Designing a minibinder for a bacterial cyclic nucleotide-binding domain-containing protein

Target sequence: MPQPLSRVRSSATIILGNAGDRSLARHPELAVLAIEAIASWSNVESFMLNLFIQLMGGNDSMAASVYLALEAQSAKNAAIKTAAEIALKGREQELRVLYAILSIIKTNEKERNKLAHWTWGDSPDIPDALLLVNPRTVIHELDRSDIYVYRAPDFQTLIHANDRLCGYGLKFNFVLRDHVANRDDRLLAELSSEPEIQQRLAQQKQSGESDP

Starting binder, 94 residues: MLREEFDEVKRSLDSDDDDEIIDRLLKFIEKLKKNLDKLKSPPHYFFYRYFLEYLEYKLKTAKKTGPDNPREVLIEVLELLELFLRELQRYRRR

A model of the two together, with the target as the first chain:
Amino acid sequence: MPQPLSRVRSSATIILGNAGDRSLARHPELAVLAIEAIASWSNVESFMLNLFIQLMGGNDSMAASVYLALEAQSAKNAAIKTAAEIALKGREQELRVLYAILSIIKTNEKERNKLAHWTWGDSPDIPDALLLVNPRTVIHELDRSDIYVYRAPDFQTLIHANDRLCGYGLKFNFVLRDHVANRDDRLLAELSSEPEIQQRLAQQKQSGESDP
Amino acid sequence: MLREEFDEVKRSLDSDDDDEIIDRLLKFIEKLKKNLDKLKSPPHYFFYRYFLEYLEYKLKTAKKTGPDNPREVLIEVLELLELFLRELQRYRRR
Repeated sequence: MPQPLSRVRSSATIILGNAGDRSLARHPELAVLAIEAIASWSNVESFMLNLFIQLMGGNDSMAASVYLALEAQSAKNAAIKTAAEIALKGREQELRVLYAILSIIKTNEKERNKLAHWTWGDSPDIPDALLLVNPRTVIHELDRSDIYVYRAPDFQTLIHANDRLCGYGLKFNFVLRDHVANRDDRLLAELSSEPEIQQRLAQQKQSGESDP
Repeated sequence: MLREEFDEVKRSLDSDDDDEIIDRLLKFIEKLKKNLDKLKSPPHYFFYRYFLEYLEYKLKTAKKTGPDNPREVLIEVLELLELFLRELQRYRRR
């Protein structure tokens, strides 16, 4: 988990060189991991597309075309949710697990959006790291508690989080297909036992309010 | 033929070394990748390709790093491949 700069080295020199820039170029091995972490999100997008197609049924190419016409991630999530509420009517356990997966998707997307949209920097005082700076911080005052230090394990954690999420999606795809086979929901039970899924299921029961 | 090969790997769980079973599964997955061109549903191609590559990653990780329980990884991968083979039968005419 990346730590705020204020906790790593509060007095570090900060270099914010993104205009044709040298922060990523000065750290080519970390830059590759950062790109791999961003690229790992495309695997999540692929399973989301397939999930929508499965939920819609019928013409796969038409469902895919409709889904891919949606530009905003929130619209894609809403489309999957709405399709699932119809397709999984009477299958409440499966629907609750799908809501948990959609919640994890939102969390992982926020992390990818930081890598894609925030400002990259580095510091000579922390030579094994890249910095990610919240653009809001640059507007008013540079707040070192809103600058995050990314080392190789931090990027690997993001890649692994997306791999786990895709694993949930793969298993859920077969949950949808196996309901016809009446296989006693073994894969659903496995998904429900995952700590990350259980945490989301518990949050749903608490009232559904999102974290501040 | 693919089904018969898969069933033979499943039977080897009781008698062979876990690393040897992993190597057999990796070879089997390569054969499945070569058969993906026969799928008649193009929107599913990237998902199925990613699925097989994800299973390869799990097997290679179990072999190299020695996860806490490589037998559990093997059982999970075998279960998921069973479901995948059923999907292939749905999309193939012969």

The site on the target is mostly helical. It includes the hydrophobic residues F47, L170 and F174, polar ones such as N43, N50 and Q156, and charged ones such as D163, R164, K171, R177, D178 and E190. All structures and outcomes here come from computational prediction, and none has been tested experimentally.

Each step mutates the template, meaning the best design so far, and is compared with it. Mutations always refer to the binder. The first template is the starting binder, which has no reliable predicted placement on the target.

1. Is F47E/L83M likely to improve, impair or maintain binding? It likely impairs it, so the template stays. In the binder's third helix an aromatic ring gives way to an acid, and in the fourth a leucine becomes a more flexible methionine. Losing hydrophobic surface may be the cost, but neither design docks convincingly, so there are no contacts to confirm this.

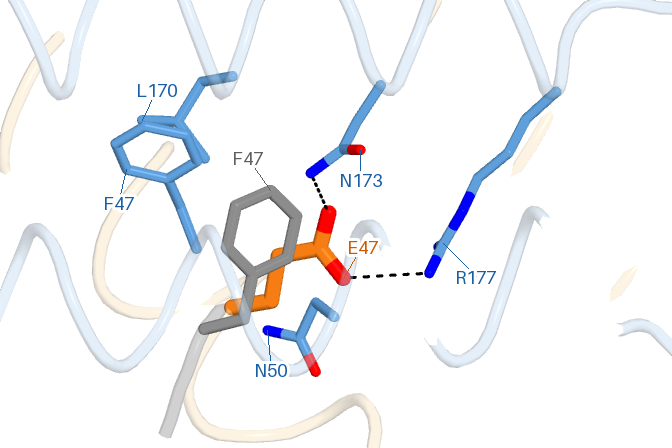
F47E near target F47, N50, L170, N173 and R177, with the old side chain gray, the new one orange and target residues blue. In every panel, a dashed line is a polar contact in that particular model; the discussion ignores those that don't recur across predictions.

2. Could Y54W/E79Q give the binder a tighter hold on the target? No, the predicted hold stays similar, and the template is unchanged. The variant does find a position, with W54 in the third helix lying against target G167, L170 and K171, and Q79 in the fourth grazing target R186. A broad ring suits that patch chemically, yet these contacts bring no overall gain.

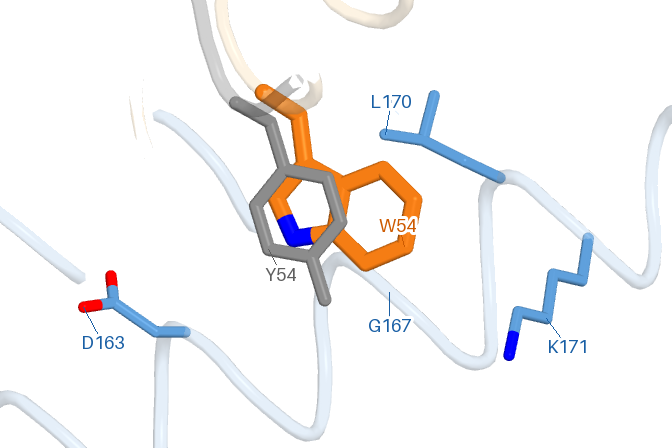
Y54W with target D163, G167, L170 and K171.

3. Does Y54R/L80K/L83G reduce the binder's affinity for the target? Yes, predicted affinity falls, and the mutations are dropped. A ring and a leucine become positive charges, while another leucine becomes glycine, which tends to destabilize helices. Any of these could hurt, and without a dependable placement the cause stays open.

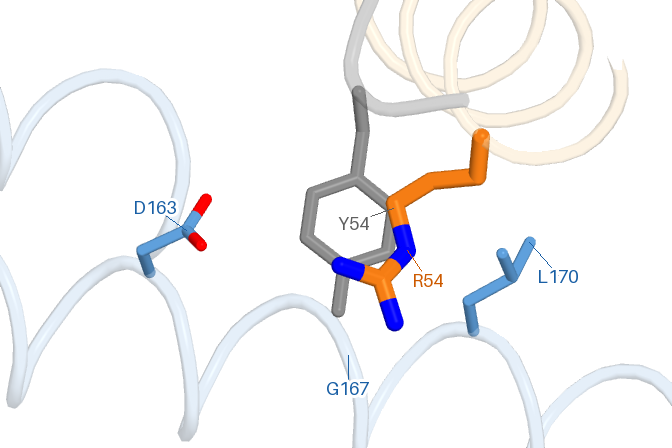
Y54R with target D163, G167 and L170.

4. How does Y54I/L83Y look for binding? Unremarkable, with predicted binding about the same. The third helix loses a ring and the fourth gains one, but the binder still has no clear place on the target. Neither mutation is kept.

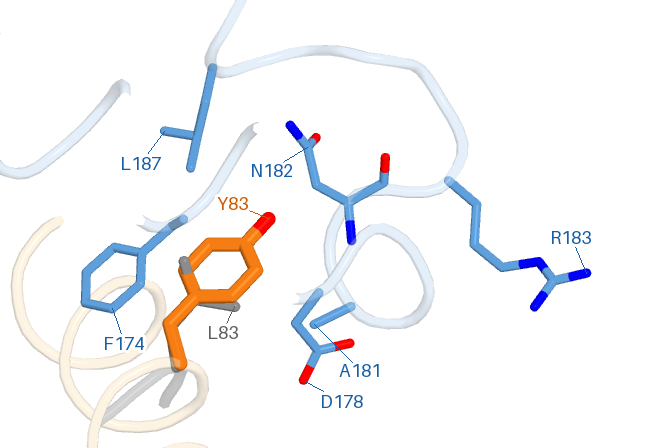
L83Y with target F174, D178, N182 and L187.

5. Would you expect E79L/R86D to improve, impair or maintain binding? It likely maintains it. These mutations remove one charge from the fourth helix and reverse another. Docking remains uncertain, leaving no contacts to interpret, and the starting binder is still the template.

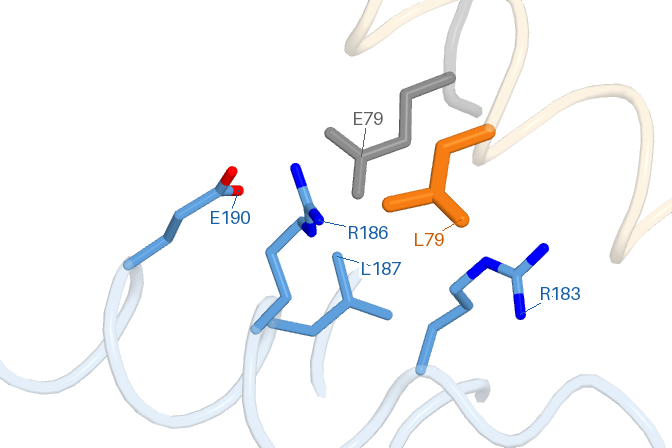
E79L with target R183, R186, L187 and E190.

6. Could F47L/L80I/F84T tighten the binder's grip? No, the modelled grip is looser, and the variant is set aside. Two phenylalanines shrink, and the new isoleucine and threonine are beta-branched, a shape that helices accommodate less readily. Lost bulk or weaker helices are plausible causes, though the placement is again too uncertain to tell.

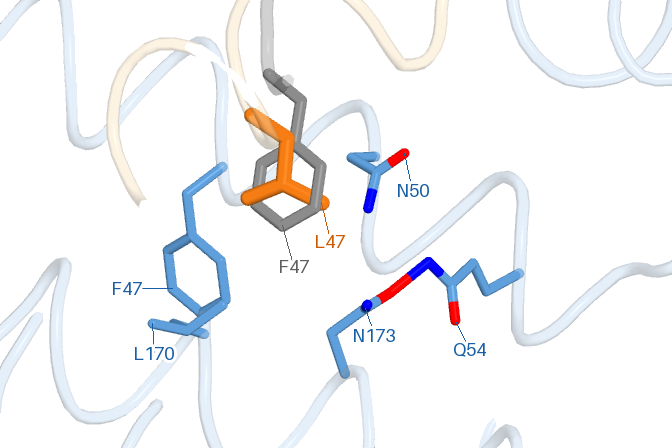
F47L with target F47, N50, L170 and N173.

7. Does Y54H/K58R lower affinity for the target? No, it is predicted to raise it, and this variant becomes the template. The previously unplaced binder now settles on the site, with H54 resting against target C166 and L170. R58, one turn along the third helix, makes no consistent target contact. The compact histidine ring may fit here better than tyrosine, but the two mutations arrive together and must share the credit.

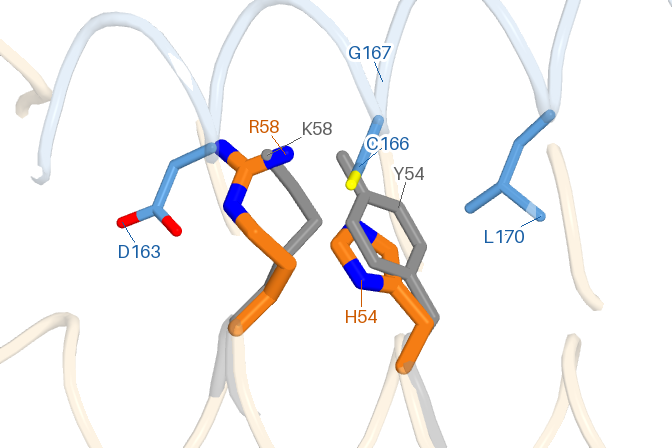
Y54H/K58R with target D163, C166, G167 and L170, the old binder superimposed on the new pose.

8. What is the outlook for binding with E76Y/L80V? Very poor: predicted binding deteriorates sharply, and the template stands. In the template's fourth helix, E76 brushes target K171, and L80 lightly touches target L170, K171 and F174. The variant no longer docks reliably at all. Valine may be too short for that hydrophobic patch, or a bulky tyrosine may be unwelcome in place of an acid beside a lysine. Such light contacts do not fully explain so large a loss.

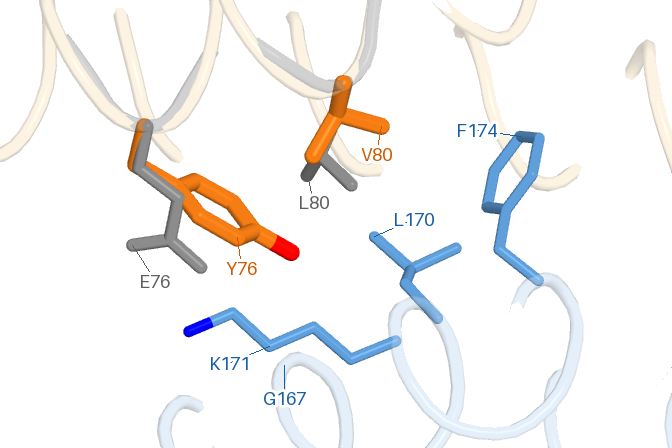
E76Y/L80V with target G167, L170, K171 and F174, the variant superimposed on the earlier design's pose.

9. Is binding likely to be better, worse or the same with F51V/F84Y? Likely better, and both mutations carry forward. In the third helix, F51 lies against target L170 and F174, whereas the smaller V51 keeps only F174. Position 84 just skims target F174 with either ring. Elsewhere, binder Y48 now meets target R177 and binder R58 meets target D163, which suggests that trimming bulk lets the third helix seat more fully.

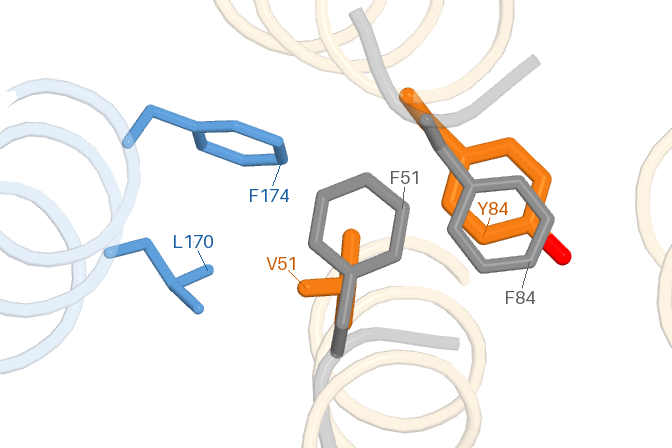
F51V/F84Y with target L170 and F174.

10. Could Y50F/E82K/L83A give a firmer hold? Yes, the computed hold is firmer, making this the new template. Binder Y50, in the third helix, hydrogen-bonds to the backbone of target N43 and sits against target S46, F47, N50 and L170. F50 gives up that bond and the N50 contact, but nestles among target N43, S46, F47, C166 and L170, perhaps because a ring without a hydroxyl fits more snugly. In the fourth helix, A83 retains leucine's contact with target F174 and loses target L187. Position 82 stays off the interface. No mutation here is tested alone.

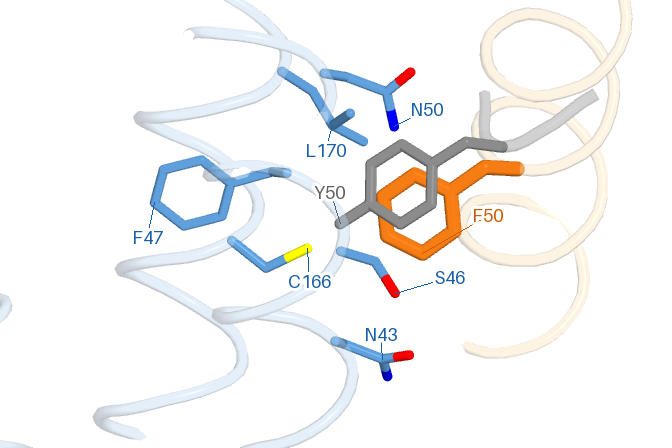
Y50F with target N43, S46, F47, N50, C166 and L170.

11. Does R86E/E87Y/R90K weaken the binder's affinity? No, predicted affinity is left about as it is, and so is the template. Along the fourth helix, position 86 shifts its faint contact from target A181 and N182 to H179 and V180. Position 87 leaves target F174 and R177 for H179. K90 also lies against target H179, without arginine's salt bridge to target D178 or its contact with A181. Binder Y48 gains target F174, so the gains and losses may simply cancel.

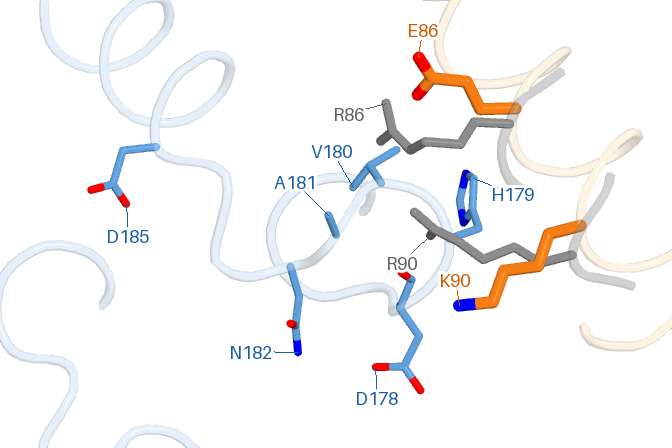
R90K and R86E with target D178, H179, V180, A181 and N182.

12. How does T61R/R86K look for binding? Promising: predicted binding improves, and both mutations join the template. In the third helix, T61 has no lasting target contact, but the longer R61 forms a salt bridge with target D163. In the fourth, R86 only grazes target A181 and N182, while K86 pairs with target D178. Binder P67, in a loop, also comes to rest on target Q156. Matching target acids with positive charges is a plausible source of the gain, though the share of each mutation is unknown.

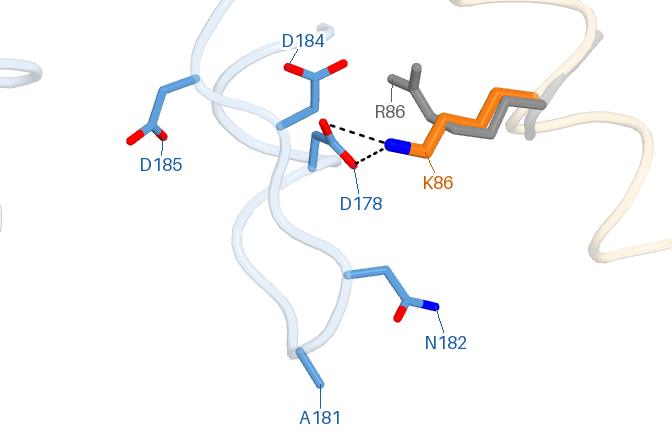
R86K with target D178, A181 and N182.

13. Should H44D/E79S improve, impair or maintain binding? It likely improves it, and the template takes on both. Binder D44, in a loop, keeps histidine's contact with target R177 and adds a salt bridge to it, despite lying near the like-charged target D60. E79 pairs with target K171 but sits close to another acid, target E190. S79 trades that salt bridge for a hydrogen bond to E190, presumably easing repulsion. New salt bridges also link binder E72 to target R164 and binder E87 to target R177.

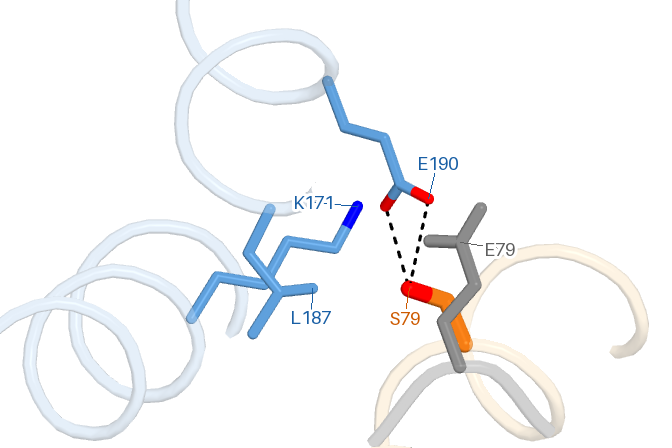
E79S with target K171, L187 and E190.

14. Could S12L/N69L make the binder hold on more tightly? No, the predicted hold loosens, so the template is retained. Position 12, in the first helix, and position 69, in a loop, have no regular target contact before or after. Even so, binder V51 loses a contact it has by now with target L170, and binder R61 and P67 lose their hydrogen bond and packing, respectively, with target Q156. The effect seems indirect, possibly a shift in the binder's shape.

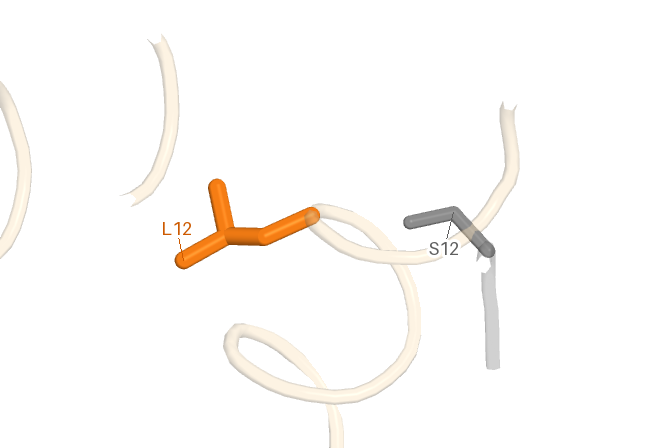
S12L, with the old binder superimposed on the new pose and no target residue near enough to draw.

15. Does K31E/S41A reduce affinity for the target? No, computed affinity stays much the same, and the mutations are not adopted. A charge is reversed in the second helix and a hydroxyl is removed from a loop. Neither position engages the target in either design, which fits the lack of effect.

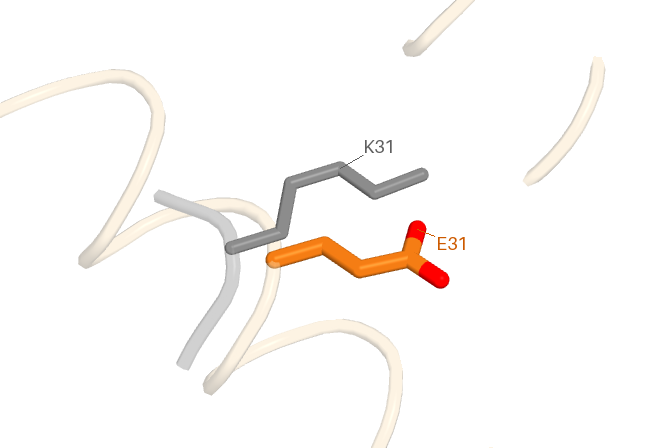
K31E, with no target residue close enough to show.

16. What are the prospects for binding with F50Y/R61Y/R90K? Poor: predicted binding deteriorates, and the template stays. Binder Y50 regains its hydrogen bond to the backbone of target N43 but loses target F47 and C166. Y61 leans on target I159, giving up arginine's salt bridge to target D163 and hydrogen bond to Q156. K90 only brushes target R177, whereas R90 bonds to that residue's backbone and pairs with target D178. Binder V51 also loses target L170, and binder E72 loses target R164. The lost charge pairs probably matter, but no single mutation can be blamed.

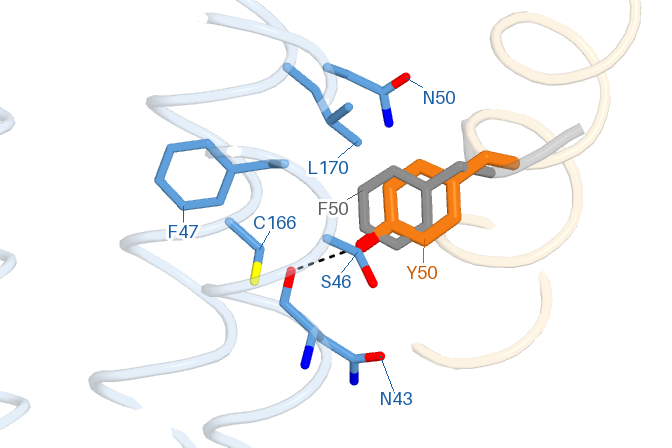
F50Y with target N43, S46, F47, N50, C166 and L170.

The best design overall comes from step 13 and carries H44D/Y50F/F51V/Y54H/K58R/T61R/E79S/E82K/L83A/F84Y/R86K. It docks with confidence and is predicted to bind far better than the starting binder.

Final sequence: MLREEFDEVKRSLDSDDDDEIIDRLLKFIEKLKKNLDKLKSPPDYFFYRFVLEHLEYRLKRAKKTGPDNPREVLIEVLSLLKAYLKELQRYRRR

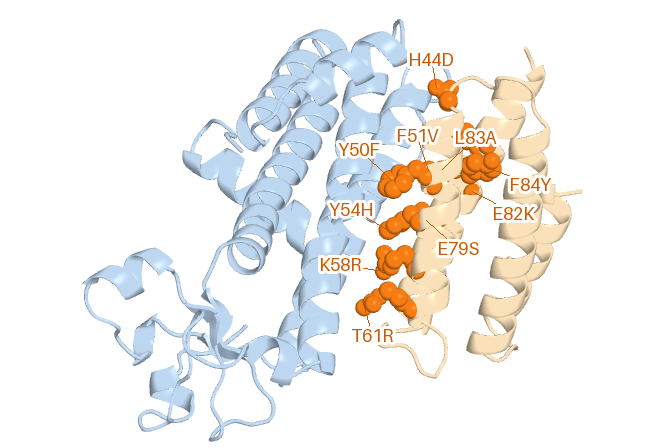
The final complex, with the target pale blue, the binder pale orange and side chains that differ from the start as orange spheres.

What does this target want from a binder? The predictions favor a hydrophobic center supplied by the third and fourth helices. Binder F47 spans target N50, N173, F174 and R177, and binder F50 sits among target N43, S46, F47, C166 and L170. A compact ring, H54, covers target C166 and L170. The modest side chains V51 and A83, together with L80, meet target F174.

Around that center, the predictions favor complementary charges. Binder R61 pairs with target D163, helped by hydrogen bonds from binder Y57 and R58, and binder K86 and R90 pair with target D178. Binder acids D44 and E87 face target R177, and binder E72 faces target R164. A small, neutral S79 suits target E190.

The predictions argue against replacing binder F47 or L80, since every variant that does so fares worse, and against giving up the charge pairs at binder positions 61 and 90. Adding leucines away from the interface also looks risky. Because every step combines mutations, these preferences describe combinations more securely than single residues.